Researcher: How does a binder cover an exposed, greasy stretch of helix while also satisfying the charged residues around it? That is the problem at this site on a carrier domain-containing protein from Rhodobacterales. The binder is a nanobody, and numbering runs sequentially along each chain.

Target: MPENTVSDQAMRAFLRSSVARIAKRPVEEIDDETPIQDYGLTSLEVVILSGSLEDEFGLEIDPALVFEFRTIDLVCERLAGDRG

Starting nanobody: DVQLVESGGGLVQPGGSLRLSCAASGRTSNIYVMGWFRQAPGKAREFVVAIRSNGRIQDAVSLEGRFTISRDNAKNTVYLQINSLRPEDTAVYYCASVVLSSPYYTSGDDYDEYWGQGTLVTVSS

Modelled complex:
Amino acid sequence: MPENTVSDQAMRAFLRSSVARIAKRPVEEIDDETPIQDYGLTSLEVVILSGSLEDEFGLEIDPALVFEFRTIDLVCERLAGDRG
Amino acid sequence: DVQLVESGGGLVQPGGSLRLSCAASGRTSNIYVMGWFRQAPGKAREFVVAIRSNGRIQDAVSLEGRFTISRDNAKNTVYLQINSLRPEDTAVYYCASVVLSSPYYTSGDDYDEYWGQGTLVTVSS
């Protein structure tokens, strides 16, 4: 019960911070509804991002899911569904 | 620095198989990721598969398991096995690596990217 609520907020914050760090932008410029690729991440950087999510939250993540779902909002919704 | 050398590309018939190799040399102790991308003429570069230093494999589900990565840890070499080749698999296949700048950092902003020259795979009947 308590894991999903805290994990979703933590996951969004982690993704925002990770995208900002990889894209070399202030975290304030990262919007949950903007496609992650619009921040200029390389294809290798998407693999790094997905790997960081796996390590931080103990998940198994196909990097293609990040390419397909595009935004932080949609990625987090997909990953919350997969944790069930 | 790390140097990546791909081999194994060539002309193959539809339905065939091919094994690509990527050998890493240089400062290989800090390799975090090795993997494969491909780029068909006129298309964007596409992720195929990668293996991380902890052994975890990340692959593109859309390729339906026809692309398999393996790693020879003693040789710092990864292989890409491609089965049931189709004309749409025609592309330049690139080996890529992420190398951490420091062994004690976990952040992604302390790394370098290395790319091989690419090896052409042509699938033609």
């Amino acid at each position: 019960m308590p894991e999903n609520t805290v994990s979703d907020q933590a996951m969004r914050a982690f993704l925002r911070s990770s995208v900002a760090r990889i894209a070399k932008r202030p975290v304030e410029e990262i919007d949950d509804e903007t496609p992650i690729q619009d921040y200029g991440l390389t294809s290798l950087e998407v693999v790094i991002l997905s790997g960081s999510l796996e390590d931080e939250f103990g998940l198994e993540i196909d990097p293609a899911l990040v390419f397909e779902f595009r935004t932080i909002d949609l990625v987090c919704e997909r990953l919350a569904g997969d944790r069930g | 620095d790390v140097q990546l050398v791909e081999s194994g590309g060539g002309l193959v018939q539809p339905g065939g198989s091919l094994r690509l190799s990527c050998a890493a040399s240089g400062r290989t102790s800090n390799i975090y990721v090795m993997g494969w991308f491909r780029q068909a003429p006129g298309k964007a570069r596409e992720f195929v598969v990668a293996i991380r230093s902890n052994g975890r494999i990340q692959d593109a589900v859309s390729l339906e398991g026809r692309f398999t990565i393996s790693r020879d840890n003693a040789k710092n070499t990864v292989y890409l096995q491609i089965n049931s080749l189709r004309p749409e698999d025609t592309a330049v296949y690139y080996c890529a690596s992420v190398v951490l700048s420091s062994p004690y950092y976990t952040s992604g902003d302390d790394y370098d990217e290395y790319w091989g020259q690419g090896t052409l795979v042509t699938v033609s009947s």

Modeller: Every structure and outcome here comes from computation, with no assay behind it. The target presents hydrophobic L44, V47, I48 and P63, acidic E45, E54, D55 and D62, and basic R21 and K24. Each trial is compared with the incumbent, the best design so far, and all replacements are in the binder.

Researcher: The first trial pairs Y32W in CDR1 with A96D in CDR3. Y32 grazes target D55, and A96 rests against target L44. Is this a gain-of-affinity pair?

Modeller: No, it reduces predicted affinity and leaves the binding arrangement uncertain. A carboxylate against leucine is plausibly costly, but the tryptophan could also be responsible.

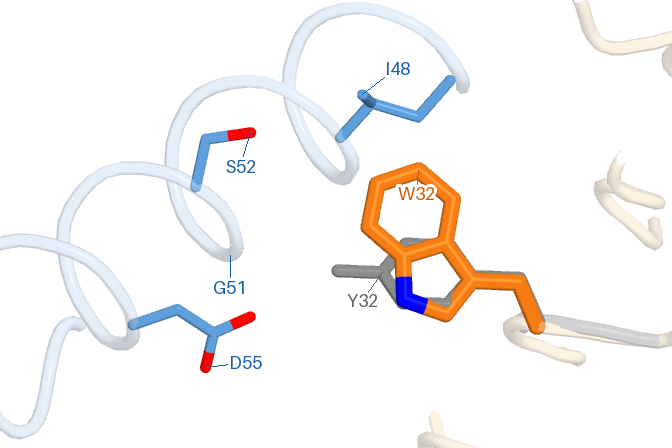
Y32W, laid onto the earlier pose near target I48, G51, S52 and D55, with the old side chain gray, the new one orange and target residues blue. In every panel, a dashed line is a polar contact in that particular model; some don't hold up in repeat predictions, and the text doesn't count them.

Researcher: Next are S97A, D109E, Y111L and E113T in CDR3. S97 brushes target L44, and D109 has no steady partner. Y111 hydrogen-bonds to target E45 and lies against E45 and I48; E113 hydrogen-bonds to T42 and touches L44, close to E45's like charge. True or false: variant and incumbent bind about equally?

Modeller: False; the variant is predicted to bind far worse and cannot be placed reliably. Disturbing two hydrogen-bonding side chains may explain it, though no replacement is isolated.

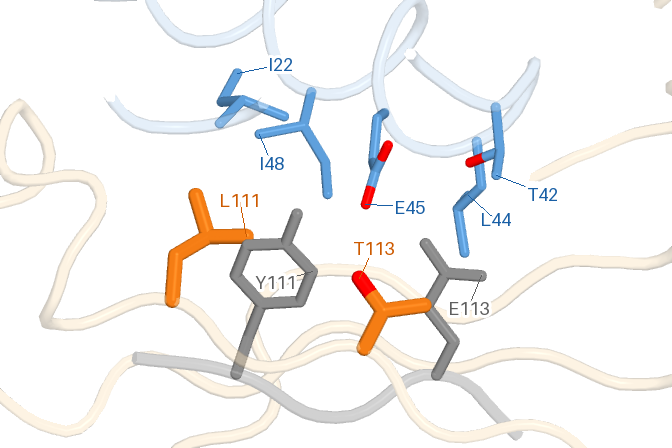
Y111L and E113T near target T42, L44, E45 and I48.

Researcher: R52 in CDR2 forms salt bridges with target E54 and D55, and lies against G51, hydrogen-bonding to its backbone. Is R52Q expected to increase affinity?

Modeller: No; a large decrease is expected, with no dependable pose. Glutamine can donate hydrogen bonds, but probably lacks the charge and reach to serve both acids.

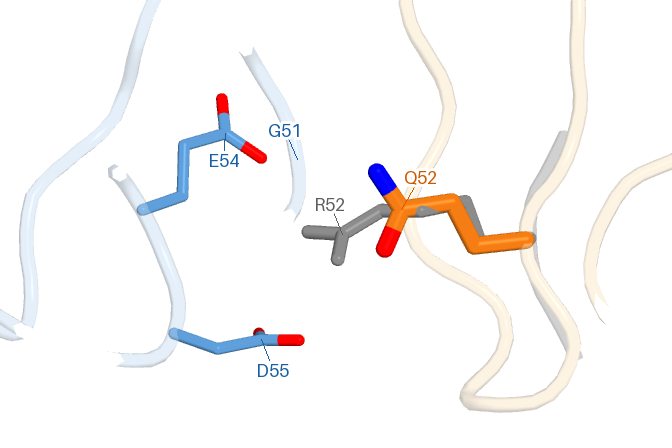
R52Q near target G51, E54 and D55.

Researcher: Is binding gained or reduced with A96W, which replaces the methyl resting on target L44?

Modeller: Reduced, in the prediction, and the complex becomes uncertain. An indole suits leucine chemically, so the likely trouble is lack of room.

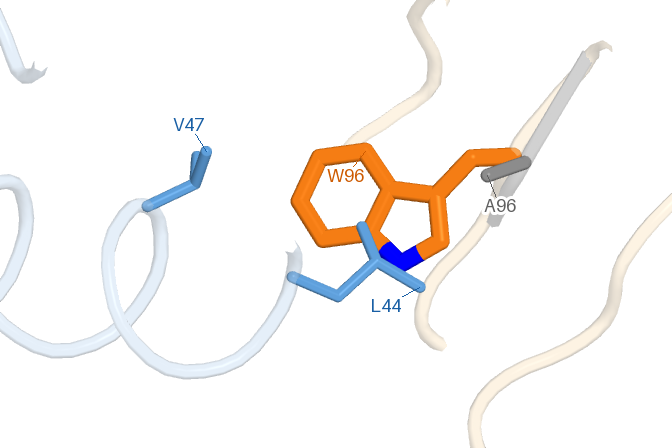
A96W, laid onto the earlier pose near target L44 and V47.

Researcher: Classify the effect of A50K, D59V, Y111N and E113Y. In CDR2, A50 skims target V47 and D59 skims D62, while Y111 and E113 hydrogen-bond to target E45 and T42.

Modeller: Predicted binding is greatly decreased, with no trustworthy arrangement. Lysine beside a hydrophobic patch is one suspect, and altering those two hydrogen-bonding residues is another.

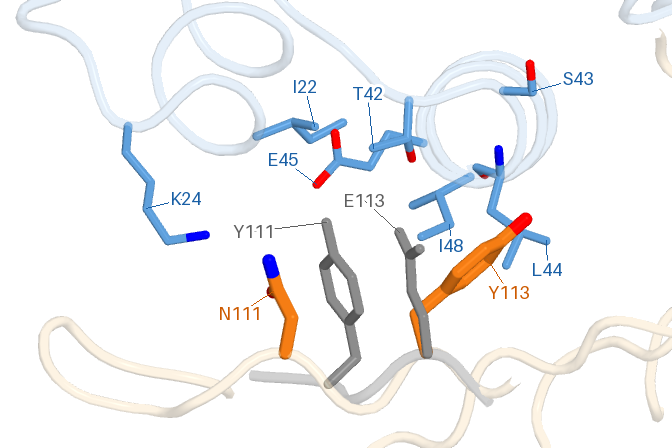
E113Y and Y111N, laid onto the earlier pose near target T42, L44, E45 and I48.

Researcher: R52T replaces the arginine bridging target E54 and D55, and G108P replaces a CDR3 glycine with no steady contact. Does this variant outperform the incumbent?

Modeller: No, it is predicted to underperform badly, and its placement is unclear. Proline's share is unknown, but the result fits R52Q: a short neutral side chain cannot make those salt bridges.

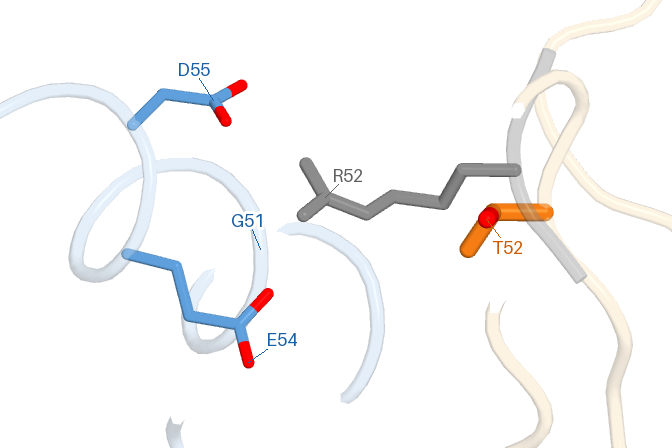
R52T near target G51, E54 and D55.

Researcher: V98 in CDR3 presses against target L44 and I48. Is V98A a gain-of-affinity replacement?

Modeller: Yes, predicted affinity improves, making this the incumbent. Alanine only grazes those residues, and binder W115 loses L44, but binder Y32 now meets I48. Removing the branch may let the surrounding surface settle more comfortably.

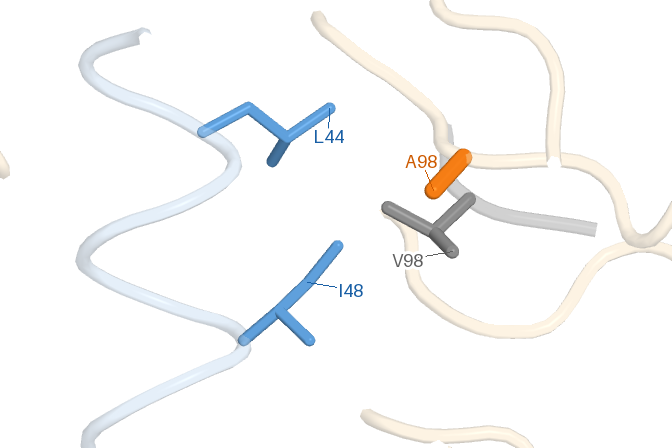
V98A near target L44 and I48.

Researcher: Now A98V with G108P, where A98 lightly touches target L44 and I48, and G108 brushes R21. True or false: this binds about as well as the incumbent?

Modeller: False; it is predicted to bind worse. Valine regains both contacts, W115 returns to L44 and proline meets I48, while binder D110 loses a salt bridge to target K24. Given the previous trial, valine is the likelier cause.

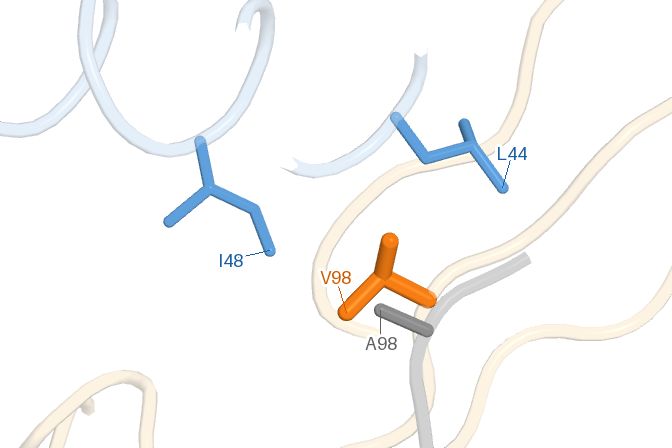
A98V near target L44 and I48.

Researcher: Q58 in CDR2 hydrogen-bonds to target S50 and lies against E54 and P63. Is Q58D expected to increase affinity?

Modeller: No; a large decrease is expected. Aspartate keeps P63 but loses the S50 bond and puts negative charge near E54, and binder R52 loses its bond to the G51 backbone. Repulsion and shorter reach probably both matter.

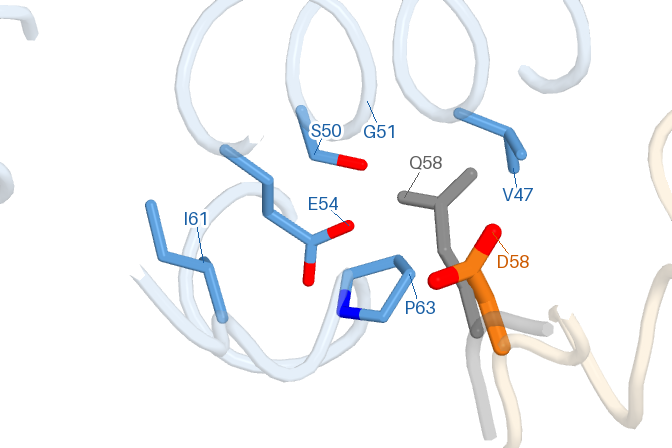
Q58D near target S50, E54 and P63.

Researcher: Take D59Y, S107N, Y111T and E113V. D59 grazes target D62 and P63, while S107, Y111 and E113 hydrogen-bond to target S52, E45 and T42 respectively. Is binding gained or reduced?

Modeller: Reduced, as modelled. Y59 stays peripheral, N107 only brushes S52, and T111 only brushes I48. V113 contacts L44 and E45, and binder A98 closes on I48, but this apparently cannot repay the lost hydrogen bonds.

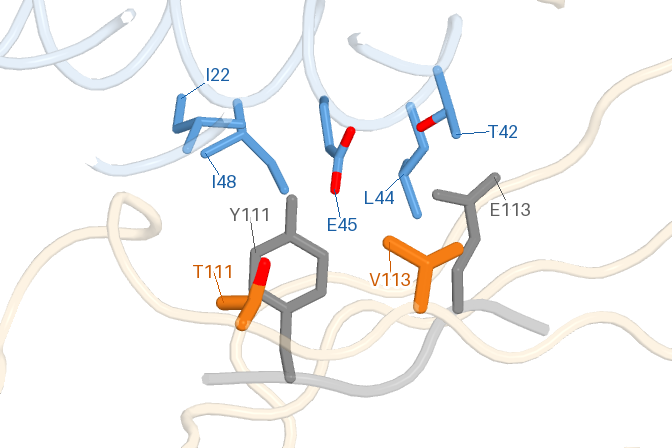
E113V and Y111T near target T42, L44, E45 and I48.

Researcher: V33 in CDR1 sits against target I48, and S97 skims L44. Classify the effect of V33P with S97V.

Modeller: A large predicted decrease, with the docking left in doubt. Proline removes a backbone hydrogen-bond donor and might distort the nanobody, though valine's part cannot be separated.

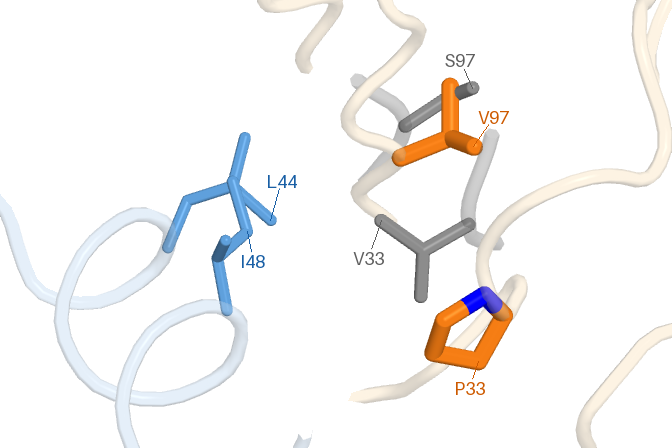
V33P and S97V near target L44 and I48.

Researcher: G108 makes only glancing contact with target R21. Does G108L outperform the incumbent?

Modeller: No, they are predicted to perform alike, so the incumbent stays. Leucine reaches target I48, but binder D110 loses its salt bridge to K24. The two effects may cancel.

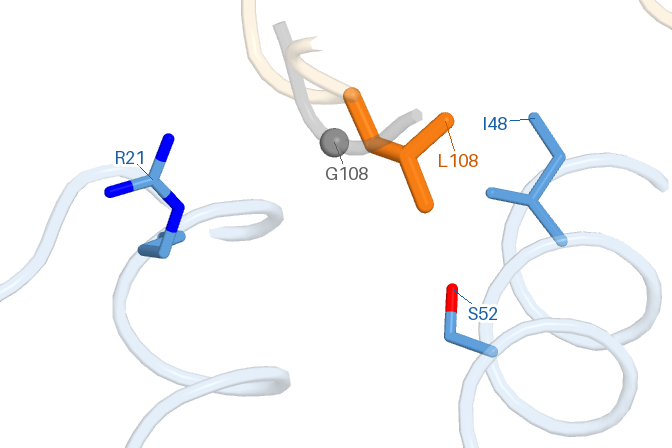
G108L near target R21, I48 and S52.

Researcher: V33 rests on target I48, and D59 sits at the edge of D62 and P63. Is V33L with D59R a gain-of-affinity pair?

Modeller: Yes, computed affinity improves, and both carry forward. L33 lightly spans L44, V47 and I48, while R59 remains marginal. Binder R52 and Y111 lose their hydrogen bonds to G51 and E45, and Q58 leaves E54, so the contacts do not explain the gain.

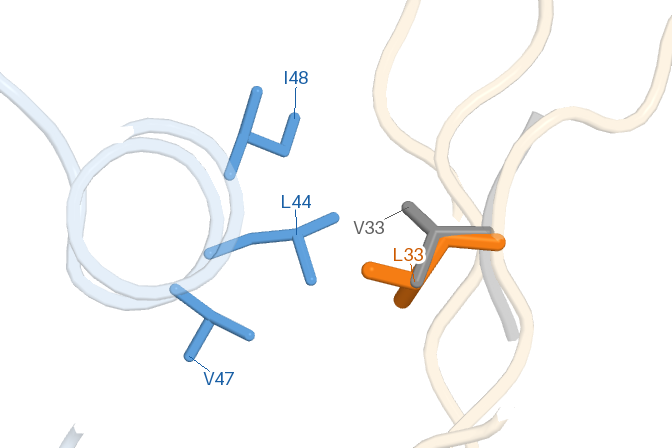
V33L near target L44, V47 and I48.

Researcher: Consider L33F, S97A, A98P and D110K. L33 grazes target L44, V47 and I48; S97 grazes L44; A98, L44 and I48; and D110, K24. True or false: the variant binds about as well as the incumbent?

Modeller: False; predicted binding is worse. F33 and P98 press more closely on the hydrophobic patch and W115 regains L44, while A97 and K110 have no steady partners. Crowding is plausible, as is the cost of reversing a charge near K24.

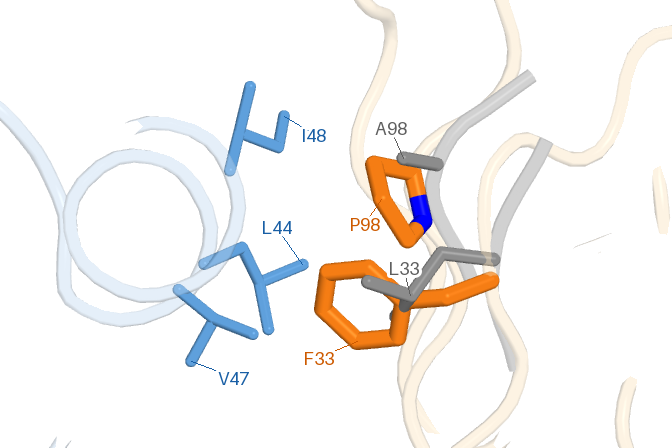
L33F and A98P near target L44, V47 and I48.

Researcher: R52 contacts target G51 and bridges E54 and D55. Q58 touches P63 and hydrogen-bonds to S50 and the V47 backbone. Are R52Y and Q58Y together expected to increase affinity?

Modeller: No; a decrease is expected. Y58 covers V47, S50, G51 and P63 and hydrogen-bonds to S50 and the I61 backbone. But Y52 only skims G51, and binder Y32 leaves I48. The missing salt bridges probably outweigh the added surface.

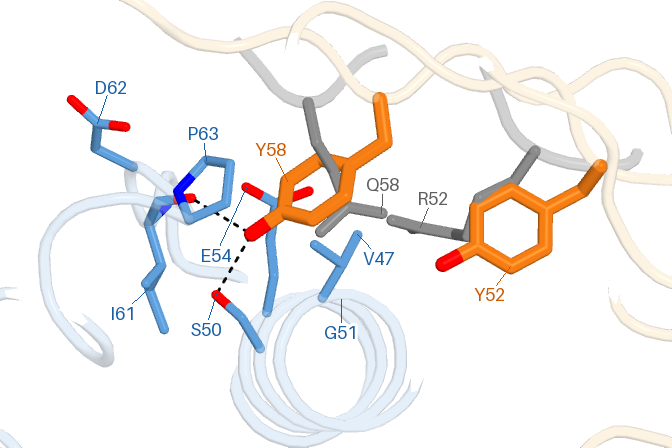
Q58Y and R52Y near target V47, S50, G51, E54, I61 and P63.

Researcher: A50 currently has no steady contact, and Y111 lies against target I48. Is binding gained or reduced with A50S and Y111V?

Modeller: Gained, by prediction, so this becomes the incumbent. V111 keeps I48, and binder S50 brushes V47. Q58 gives up its V47 backbone bond for hydrogen bonds to E54 and the I61 backbone. Tyrosine had already lost its E45 bond, perhaps making it dispensable, but neither replacement earns the credit alone.

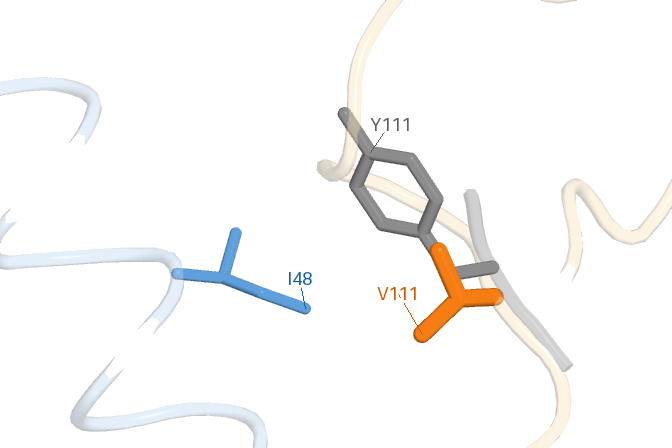
Y111V near target I48.

Researcher: Classify R59D with Y105T. R59 is just within reach of target D62 and P63, and Y105 in CDR3 has no steady contact.

Modeller: Predicted binding is essentially unchanged, and the incumbent stays. Both new residues remain as peripheral as the old, though binder F37 loses V47. Charge at 59 seems to matter little, which points toward L33 for the earlier gain.

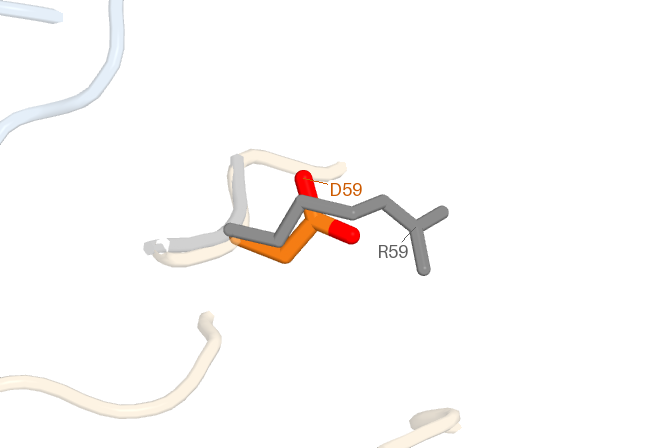
R59D, with no target residue close enough to be drawn.

Researcher: In CDR3, S97 grazes target L44, G108 grazes I48, and V99 and T106 lack steady contacts. Does S97R, V99A, T106S and G108P outperform the incumbent?

Modeller: Yes, it is predicted to, and all four are kept. P108 settles against I48, while the others engage the target no more than before. Proline may also stiffen the loop, but it appeared in losing variants too, so its contribution remains uncertain.

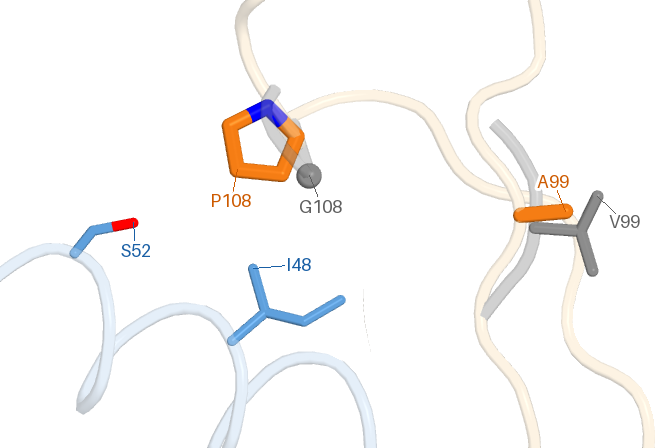
G108P and V99A near target I48 and S52.

Researcher: L33 lightly touches target L44, V47 and I48. Is L33V a gain-of-affinity replacement?

Modeller: No, it reduces predicted affinity. Valine sits closer against L44 and I48, and binder L100 gains I48, but Y32 loses I48 and D109 loses its salt bridge to target R21. Leucine appears to position its neighbours better.

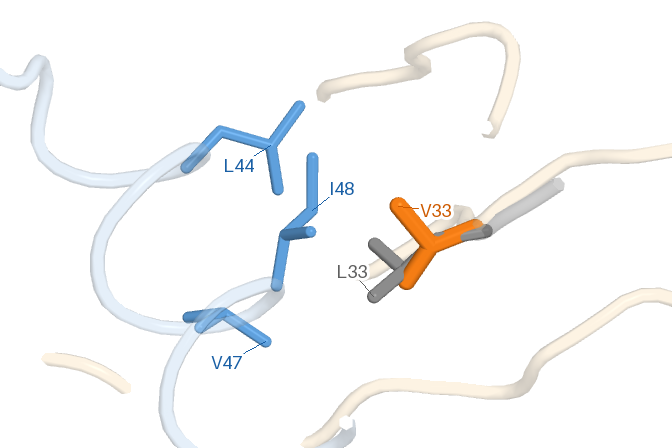
L33V near target L44, V47 and I48.

Researcher: Which design is best overall?

Modeller: The one carrying V33L, A50S, D59R, S97R, V98A, V99A, T106S, G108P and Y111V. It has a confidently modelled interface and is predicted to bind far better than the start.

Its sequence: DVQLVESGGGLVQPGGSLRLSCAASGRTSNIYLMGWFRQAPGKAREFVVSIRSNGRIQRAVSLEGRFTISRDNAKNTVYLQINSLRPEDTAVYYCARAALSSPYYSSPDDVDEYWGQGTLVTVSS

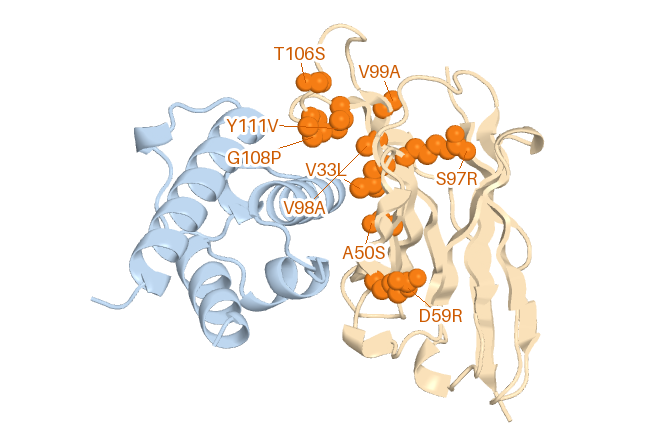
The final complex, with the target pale blue, the binder pale orange and side chains that differ from the start as orange spheres.

Researcher: What does this target want from a binder?

Modeller: The predictions favor a hydrophobic face with room for the target's helix. Binder framework residues F37 and F47 between them cover target L44, V47, P63 and F67. Small alanines at 96 and 98 accommodate L44, leucine is preferred to valine at 33, and Y32, P108 and V111 meet I48.

Around that face, they favor arginine at binder position 52 for target E54 and D55, joined by R56 at D55, and a neutral hydrogen-bonding side chain at 58 for target S50 and E54. Binder D109 and D110 pair with target R21 and K24, and the V61 backbone bonds to D62. E113 bonds to T42 despite nearby E45; every variant replacing it fares worse, though always with other changes.

The predictions argue against neutral residues at 52, aspartate at 58, and extra bulk at 96 or 98, where closer packing need not mean a better fit.